# Fitting a nanobody to a helical surface of mixed chemistry

How does a binder cover a nonpolar patch when charged side chains surround it? Burying the patch is favorable, but charges pulled out of water need new partners. This is the problem posed by our target, an HTH-like domain-containing protein from Alphaproteobacteria. Every structure and binding effect here is computed rather than measured.

Target sequence: MRLEDAAKALRAMYDDPATGKAVSIHLFGIRYADSLKGMPLEEIVIRAGLPKSYQTEVRKGINLARHVVEK

Starting nanobody: QVQLVEYGGGSVQAGGYLRLSCVASGSSIDYLDMGWYRQAPGKERELVASISIGLPANYADSVKGRFTISRDNAKNTVYLQMNSLKPEDTAVYYCAAKTPLRREYDYWGQGTQVTVSS

The predicted pose of the binder on its target:
């Protein structure tokens, strides 16, 4: 997965009014967990135009992915 | 608001090929999940192919290995390459788009007719 595509996906999910902002970041981490392995989460979040601290929320979503699936 | 226009439909003999184009305007497809649907007379609309941001394409079993969805973000365009066409592929083909968190597609084109004769 390209870094640019990860950032675009995060931005698109974050801006979608269908769900809350924090939940959208967790859903990004859940959906892309396998693709995000070994990728620089801080850089992805910054490229998405979000505060770098939001990488923690992405990491929570990645960790949840082994326990949940998106509906 | 996203507007979608399909091109490339027509009539072809079985075993032939067509390439459909879907040109988007109003928003960049960089930030959208895109799909192709089809509807034959008297049948329900069915998903043919879909492509999400950064993920591999998905295909209906009936077209797998014959059809290829792709996107050209610079042209804001999605394609459906249809090879080894069969009479059963005869339908109106629709381009569709949604934002990633939506379960259903929100934006639809008017469709383009594909007719495959034996």
């Amino acid at each position: 997965m390209r870094l640019e595509d990860a950032a675009k996906a995060l931005r698109a999910m974050y801006d979608d009014p269908a769900t809350g902002k924090a939940v959208s970041i967790h859903l990004f981490g859940i959906r892309y967990a396998d693709s995000l392995k070994g990728m620089p989460l801080e850089e992805i979040v910054i490229r998405a135009g979000l505060p770098k601290s939001y990488q923690t929320e992405v990491r929570k979503g990645i960790n949840l992915a082994r326990h949940v699936v998106e509906k | 608001q996203v507007q979608l226009v399909e091109y490339g439909g027509g009539s072809v003999q079985a075993g032939g090929y067509l390439r459909l184009s879907c040109v988007a305007s109003g928003s960049s497809i960089d930030y959208l999940d895109m799909g192709w649907y089809r509807q034959a007379p008297g049948k329900e609309r069915e998903l043919v192919a879909s492509i999400s941001i950064g993920l591999p394409a998905n295909y209906a079993d009936s077209v797998k290995g014959r059809f290829t969805i792709s996107r050209d973000n610079a042209k804001n365009t999605v394609y459906l390459q249809m090879n080894s066409l069969k009479p059963e592929d005869t339908a109106v083909y629709y381009c569709a788009a949604k934002t990633p968190l939506r379960r259903e597609y929100d934006y639809w084109g008017q469709g383009t007719q594909v007719t495959v004769s034996s």

Numbering runs sequentially along each chain, not by an antibody scheme.

All three binding loops reach the target in the starting model. In CDR1, binder D30 and Y31 meet target K8. In CDR2, binder I53 rests on target A9, and binder L55 on target R31 and Y32. In CDR3, binder residues T99 to R102 cover the area around target M13 and D16. Each variant is built from the best design so far, called the reference, and compared with it.

## 1. D30W and L101Y

Does pairing D30W with L101Y cost us any binding?

Prediction: Yes, a great deal. In the reference, binder D30 forms a salt bridge with target K8, and binder L101 nestles among target M13, D16, S24 and L27. With bulky aromatics at both positions, the variant has no reliable modelled placement. Lost charge pairing and crowding are both plausible causes.

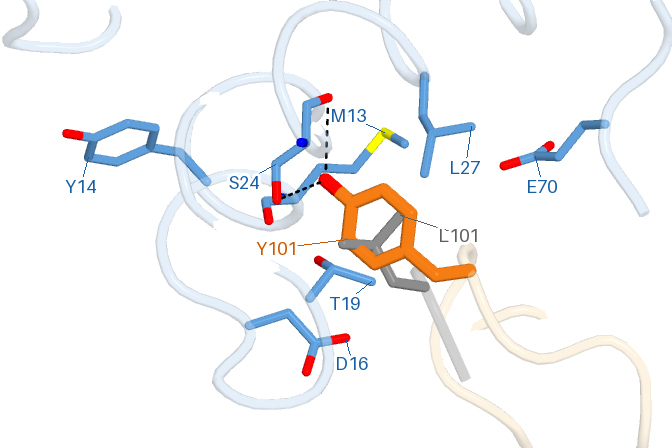
The L101Y swap near target M13, D16, S24 and L27, with the old side chain gray, the new one orange and target residues blue. The close-ups each come from a single predicted structure, whose polar contacts are dashed; the text follows the consensus of the predictions, so the two can differ.

## 2. Y31F and T99S

What's the binding verdict on Y31F with T99S?

Prediction: Indifferent, with no real change. Binder F31 lies against target K8 and A12 as the tyrosine does. Binder S99 gives up threonine's hydrogen bond to target D16, and binder L101 loses its backbone bond to that residue. The contacts do not explain why this goes unpunished. The reference stays.

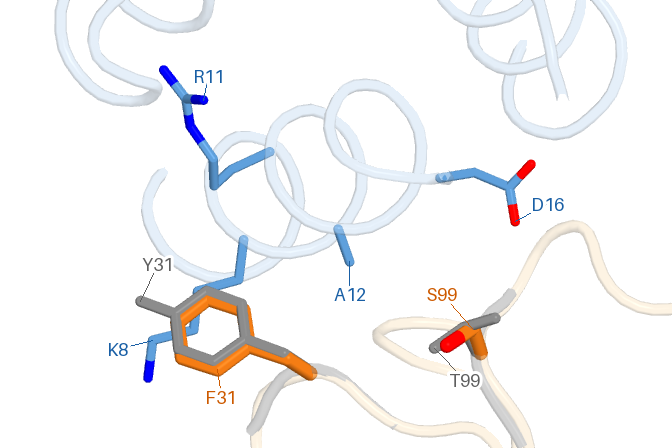
Y31F and T99S with target K8, R11, A12 and D16.

## 3. L101P

True or false: with L101P, the nanobody no longer binds as well as the reference.

Prediction: True, it binds less well. Proline keeps target M13 and D16 and picks up T19, but misses S24 and L27. It also has no backbone NH to donate, and the hydrogen bond to target D16 disappears. Elsewhere, target R31 gains a salt bridge with binder D33 but sits near the like charge of binder K98.

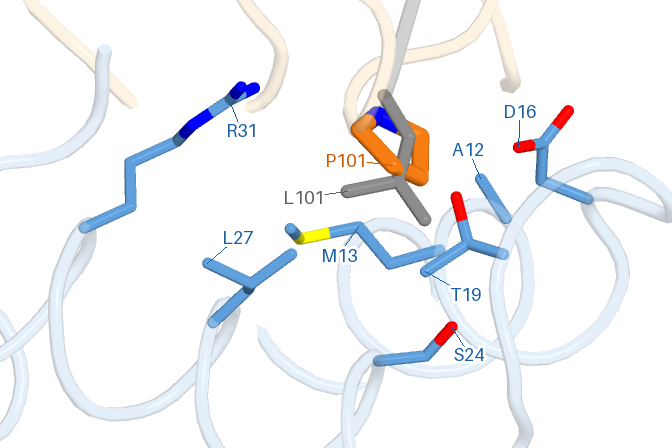
L101P with target M13, D16, T19, S24 and L27.

## 4. I53L

Does I53L cost us anything in binding?

Prediction: Yes, binding weakens. Leucine retains the backbone hydrogen bond to target Y32 but loses contact with target A9, while binder P100 comes off target A12. New polar links from binder D33 and S52 to target R31 do not compensate. Isoleucine's branch near the backbone probably fits this helix better.

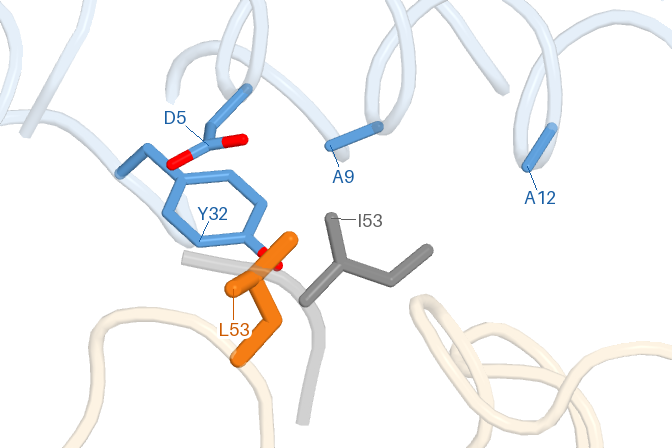
I53L with target D5, A9, A12 and Y32.

## 5. E104R

What's the binding verdict on E104R?

Prediction: Favorable, with stronger binding. Neither side chain at this CDR3 position touches the target consistently, so contacts do not explain the gain. Reversing the charge may alter the loop's shape or its longer-range electrostatics. This variant becomes the reference.

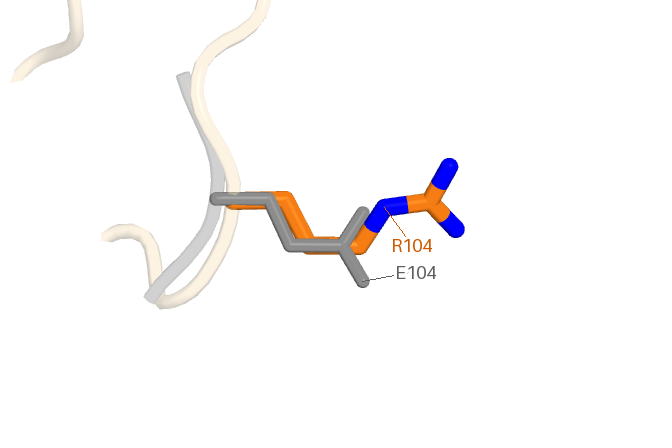
E104R, with no target residue close enough to be drawn.

## 6. L101V

True or false: L101V leaves the nanobody binding less well than the reference.

Prediction: True, and by a wide margin. Like proline, valine touches target M13, D16 and T19 while losing S24, L27 and the backbone bond to D16. Binder L55 also leaves target R31. Valine has a backbone NH, so the shared problem may be reach: both replacements are shorter than leucine.

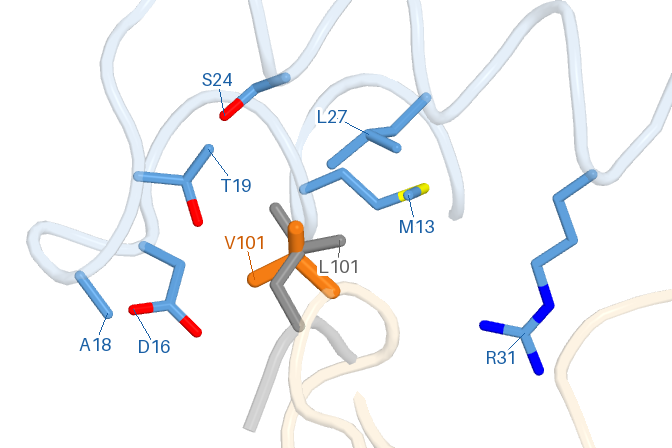
L101V with target M13, D16, T19, S24 and L27.

## 7. Y31F

Does Y31F on its own cost us any binding?

Prediction: Yes, a large amount. The swap removes only a hydroxyl, and the ring still rests on target K8 and A12, so the contacts offer no explanation. The same swap is tolerated alongside T99S in the starting design, suggesting that its effect depends on the surrounding sequence.

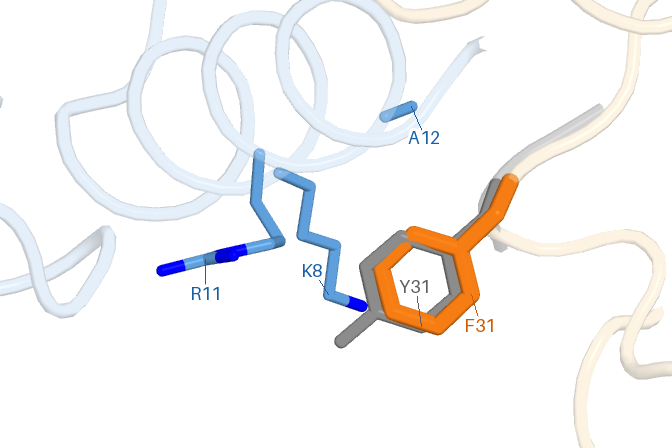
Y31F with target K8, R11 and A12.

## 8. Y31L

What's the binding verdict on Y31L?

Prediction: Unfavorable, with much weaker binding. Leucine loses target K8 and only grazes A12. Packing also loosens between binder D30 and target K8, binder I53 and target A9, and binder T99 and target D16, although other contacts form. A broad ring seems to cover this part of the helix better than a branched chain.

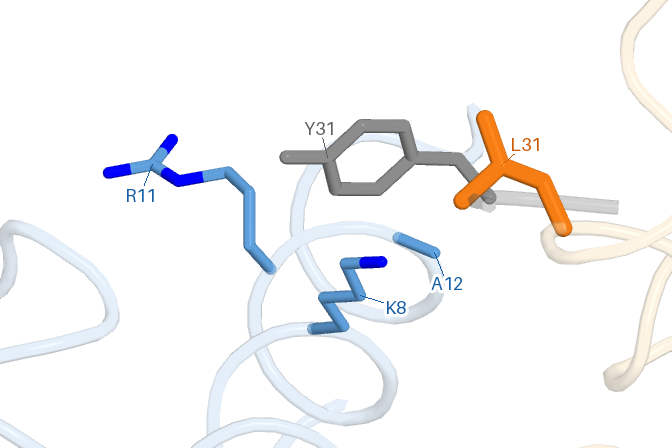
Y31L with target K8, R11 and A12.

## 9. D33A and D106A

True or false: with D33A and D106A, the nanobody no longer binds as well as the reference.

Prediction: False, it binds better now. In the reference, binder D33 in CDR1 only brushes target R31, and binder D106 in CDR3 has no lasting contact. Neither alanine engages the target, but binder I53 now reaches target D5, and binder G54 gains a backbone hydrogen bond to target S35. Binder T99 loses its packing against target D16.

Removing acidic groups that lack a firm target partner may let CDR2 settle closer, though neither swap can be credited alone. Both join E104R in the new reference.

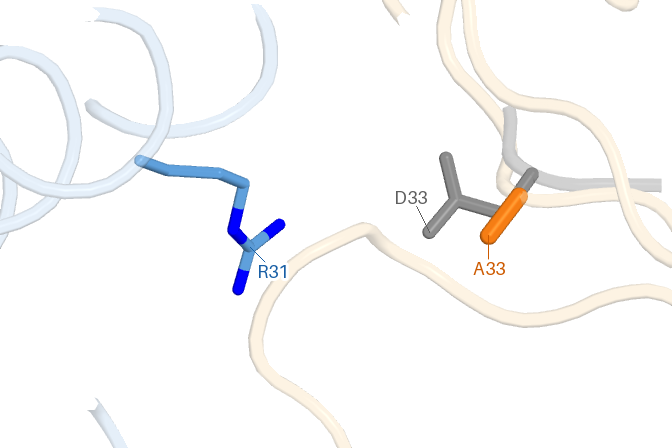
D33A with target R31.

## 10. Y31F and G54W

Does pairing Y31F with G54W cost us any binding?

Prediction: Yes, the loss is large. In the reference, binder Y31 lies on target K8 and A12, and the backbone of binder G54 bonds to target S35. The variant finds no convincing binding arrangement. Tryptophan may not fit where glycine approaches so closely, but Y31F could also be responsible.

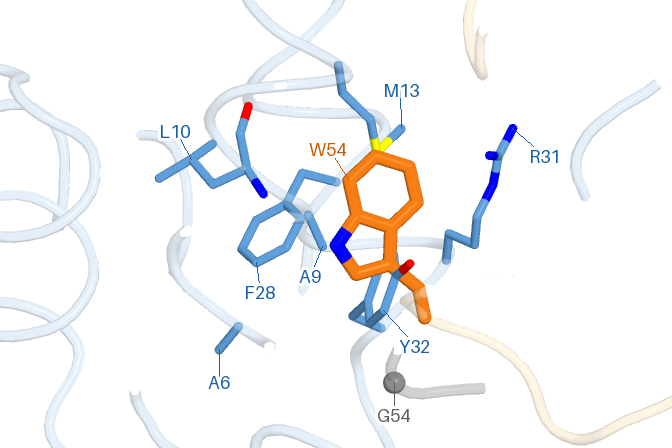
G54W laid onto the earlier design's pose, with target A9, M13, F28, R31 and Y32.

## 11. D30N

What's the binding verdict on D30N?

Prediction: Unfavorable, with weaker binding. Asparagine still leans on target K8, but the salt bridge is gone. Because the swap nearly preserves size while removing charge, it points to the charge as the useful feature.

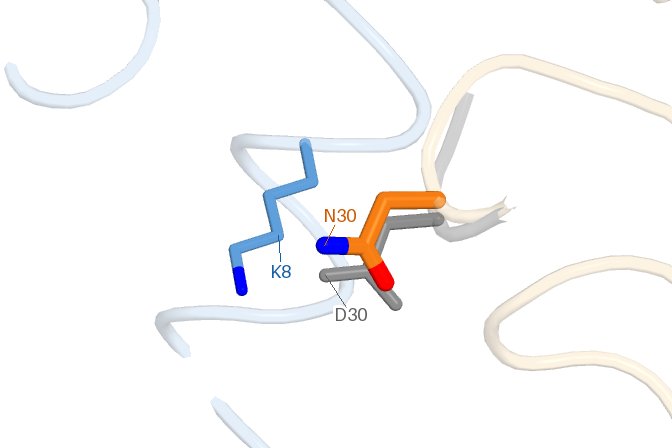
D30N with target K8.

## 12. I53V and P100I

True or false: I53V with P100I binds less well than the reference.

Prediction: True, far less well. Binder I53 spans target D5, K8 and A9 in the reference, while binder P100 covers target A12 and M13 and bonds through its backbone to target R31. The variant cannot be placed with confidence. Valine shortens one side chain and isoleucine removes proline's restraint on CDR3; either could matter.

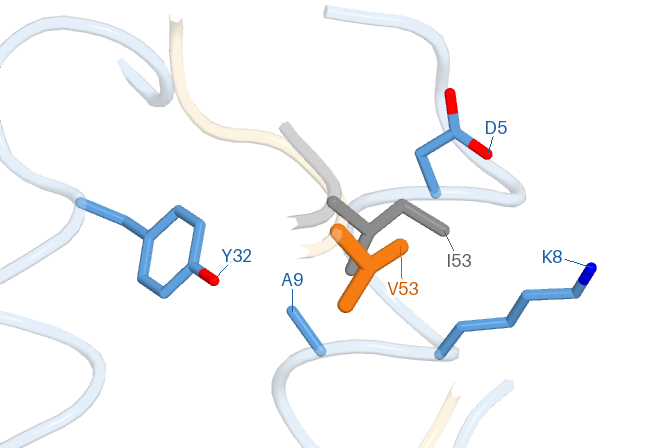
I53V with target D5, K8, A9 and Y32.

## 13. S52N

Does S52N cost us anything in binding?

Prediction: Yes, binding drops. Binder S52 only skims target Y32, and asparagine holds no stable contact. Its neighbors suffer, however: binder I53 loses target D5, and binder G54 loses its bond to target S35. A small residue here probably helps CDR2 sit close.

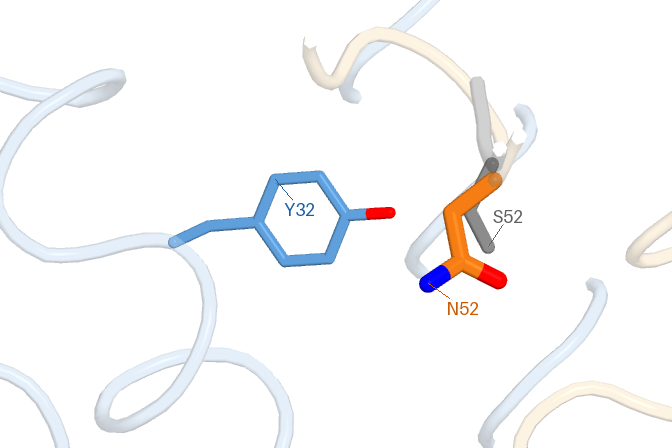
S52N with target Y32.

## 14. D30A and L101N

What's the binding verdict on D30A with L101N?

Prediction: Unfavorable, with much weaker binding. No trustworthy model of the complex emerges. Alanine cannot form the salt bridge to target K8, and asparagine puts a polar amide where leucine meets the nonpolar target M13 and L27. Both swaps plausibly hurt, but their shares are unknown.

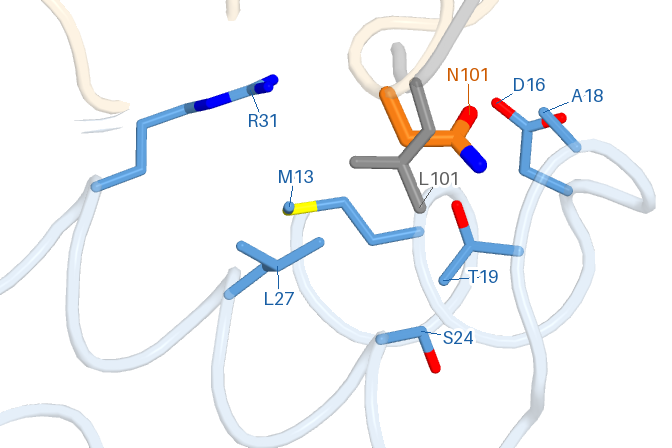
L101N laid onto the earlier design's pose, with target M13, D16, S24 and L27.

## 15. D30E and Y31F

True or false: with D30E and Y31F, the nanobody no longer binds as well as the reference.

Prediction: True, it binds less well. Glutamate preserves the salt bridge to target K8, and phenylalanine still covers target K8 and A12. Over in CDR2, binder G54 loses its bond to target S35. Even conservative swaps may shift how the binder sits, though neither is isolated here.

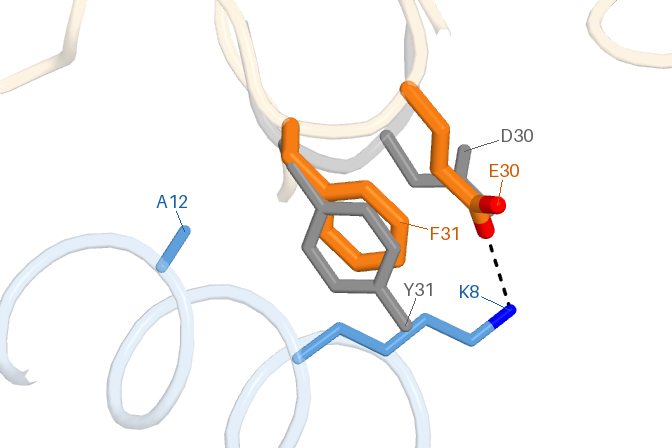
D30E and Y31F with target K8 and A12.

## 16. G54I and R102L

Does pairing G54I with R102L cost us any binding?

Prediction: Yes, binding falls sharply. In the reference, binder G54 bonds to target S35, while binder R102 lightly touches target D16 and A18. The variant's position on the target is uncertain. Crowding at binder position 54 is a reasonable guess, but losing arginine's charge near target D16 may also count.

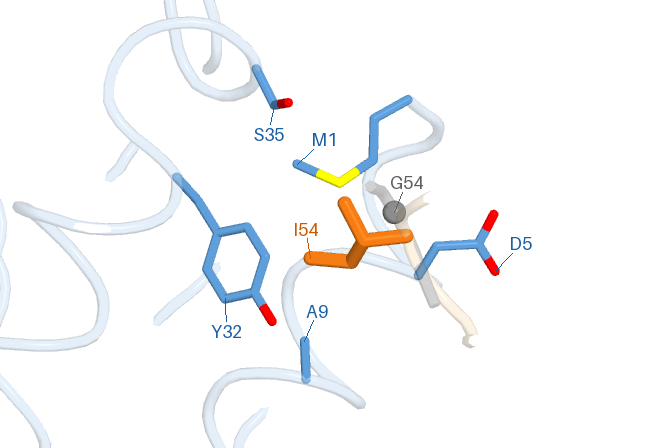
G54I with target M1, D5, A9, Y32 and S35.

## 17. L55W

What's the binding verdict on L55W?

Prediction: Unfavorable, with far weaker binding. Tryptophan lies against target R31 and Y32 as leucine does, but the adjacent binder G54 loses its bond to target S35. Binder T99 regains packing on target D16 without making up the loss. The larger ring may prop CDR2 away from the helix.

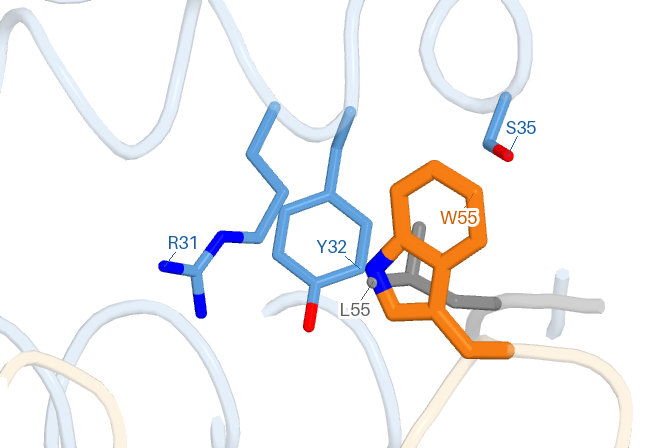
L55W with target R31, Y32 and S35.

## 18. G54Y and L101M

True or false: G54Y with L101M binds less well than the reference.

Prediction: True, much less well. The swaps alter the glycine that bonds to target S35 and the leucine that reaches target S24 and L27, and no dependable docking results. Tyrosine may be too bulky, or flexible methionine may fit poorly; this pairing cannot tell us which.

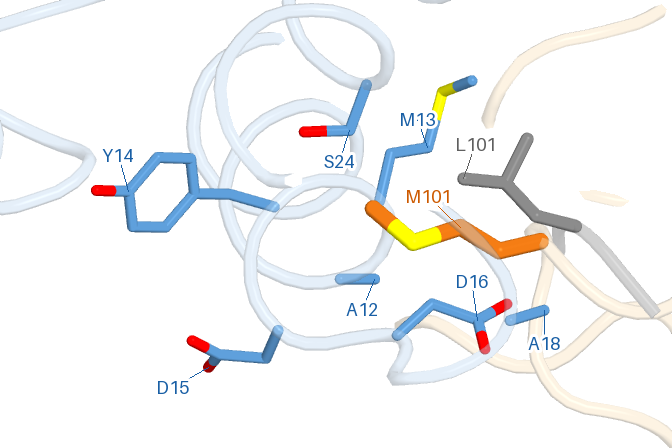
L101M laid onto the earlier design's pose, with target M13, D16, A18 and S24.

## What this target wants from a binder

The best design is variant 9, carrying D33A, E104R and D106A. It is predicted to bind far better than the start, with a confidently modelled interface, although none of its new side chains makes steady contact with the target.

Final sequence: QVQLVEYGGGSVQAGGYLRLSCVASGSSIDYLAMGWYRQAPGKERELVASISIGLPANYADSVKGRFTISRDNAKNTVYLQMNSLKPEDTAVYYCAAKTPLRRRYAYWGQGTQVTVSS

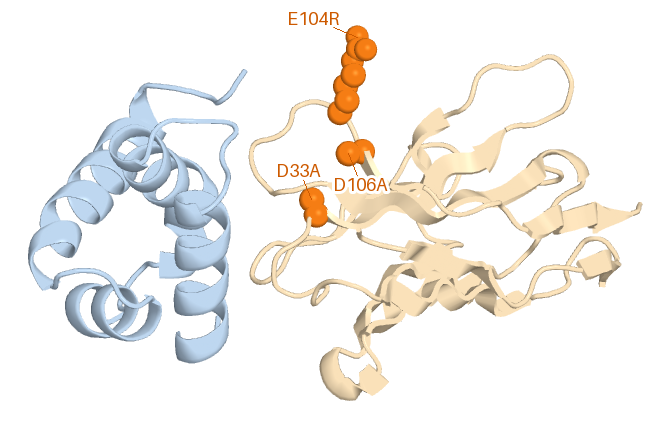
The whole final complex, with the target pale blue, the binder pale orange and the side chains that differ from the start as orange spheres.

In CDR1, the predictions favor a negative charge at binder position 30 to pair with target K8, and tyrosine at 31 to cover target K8 and A12. Phenylalanine is an unreliable substitute.

In CDR2, they favor a close fit: a small serine at binder position 52, isoleucine at 53 against target D5, K8 and A9, glycine at 54 bonding to target S35, and leucine at 55 on target R31 and Y32. In CDR3, they favor leucine at 101, long enough to reach target S24 and L27 while its backbone bonds to target D16. Binder P100 covers target A12 and M13, though it and binder G54 are only ever replaced alongside another swap.

The predictions argue against shortening binder L101, neutralizing binder D30 or adding bulk to CDR2. They favor keeping the central contacts and adjusting the charged residues around them.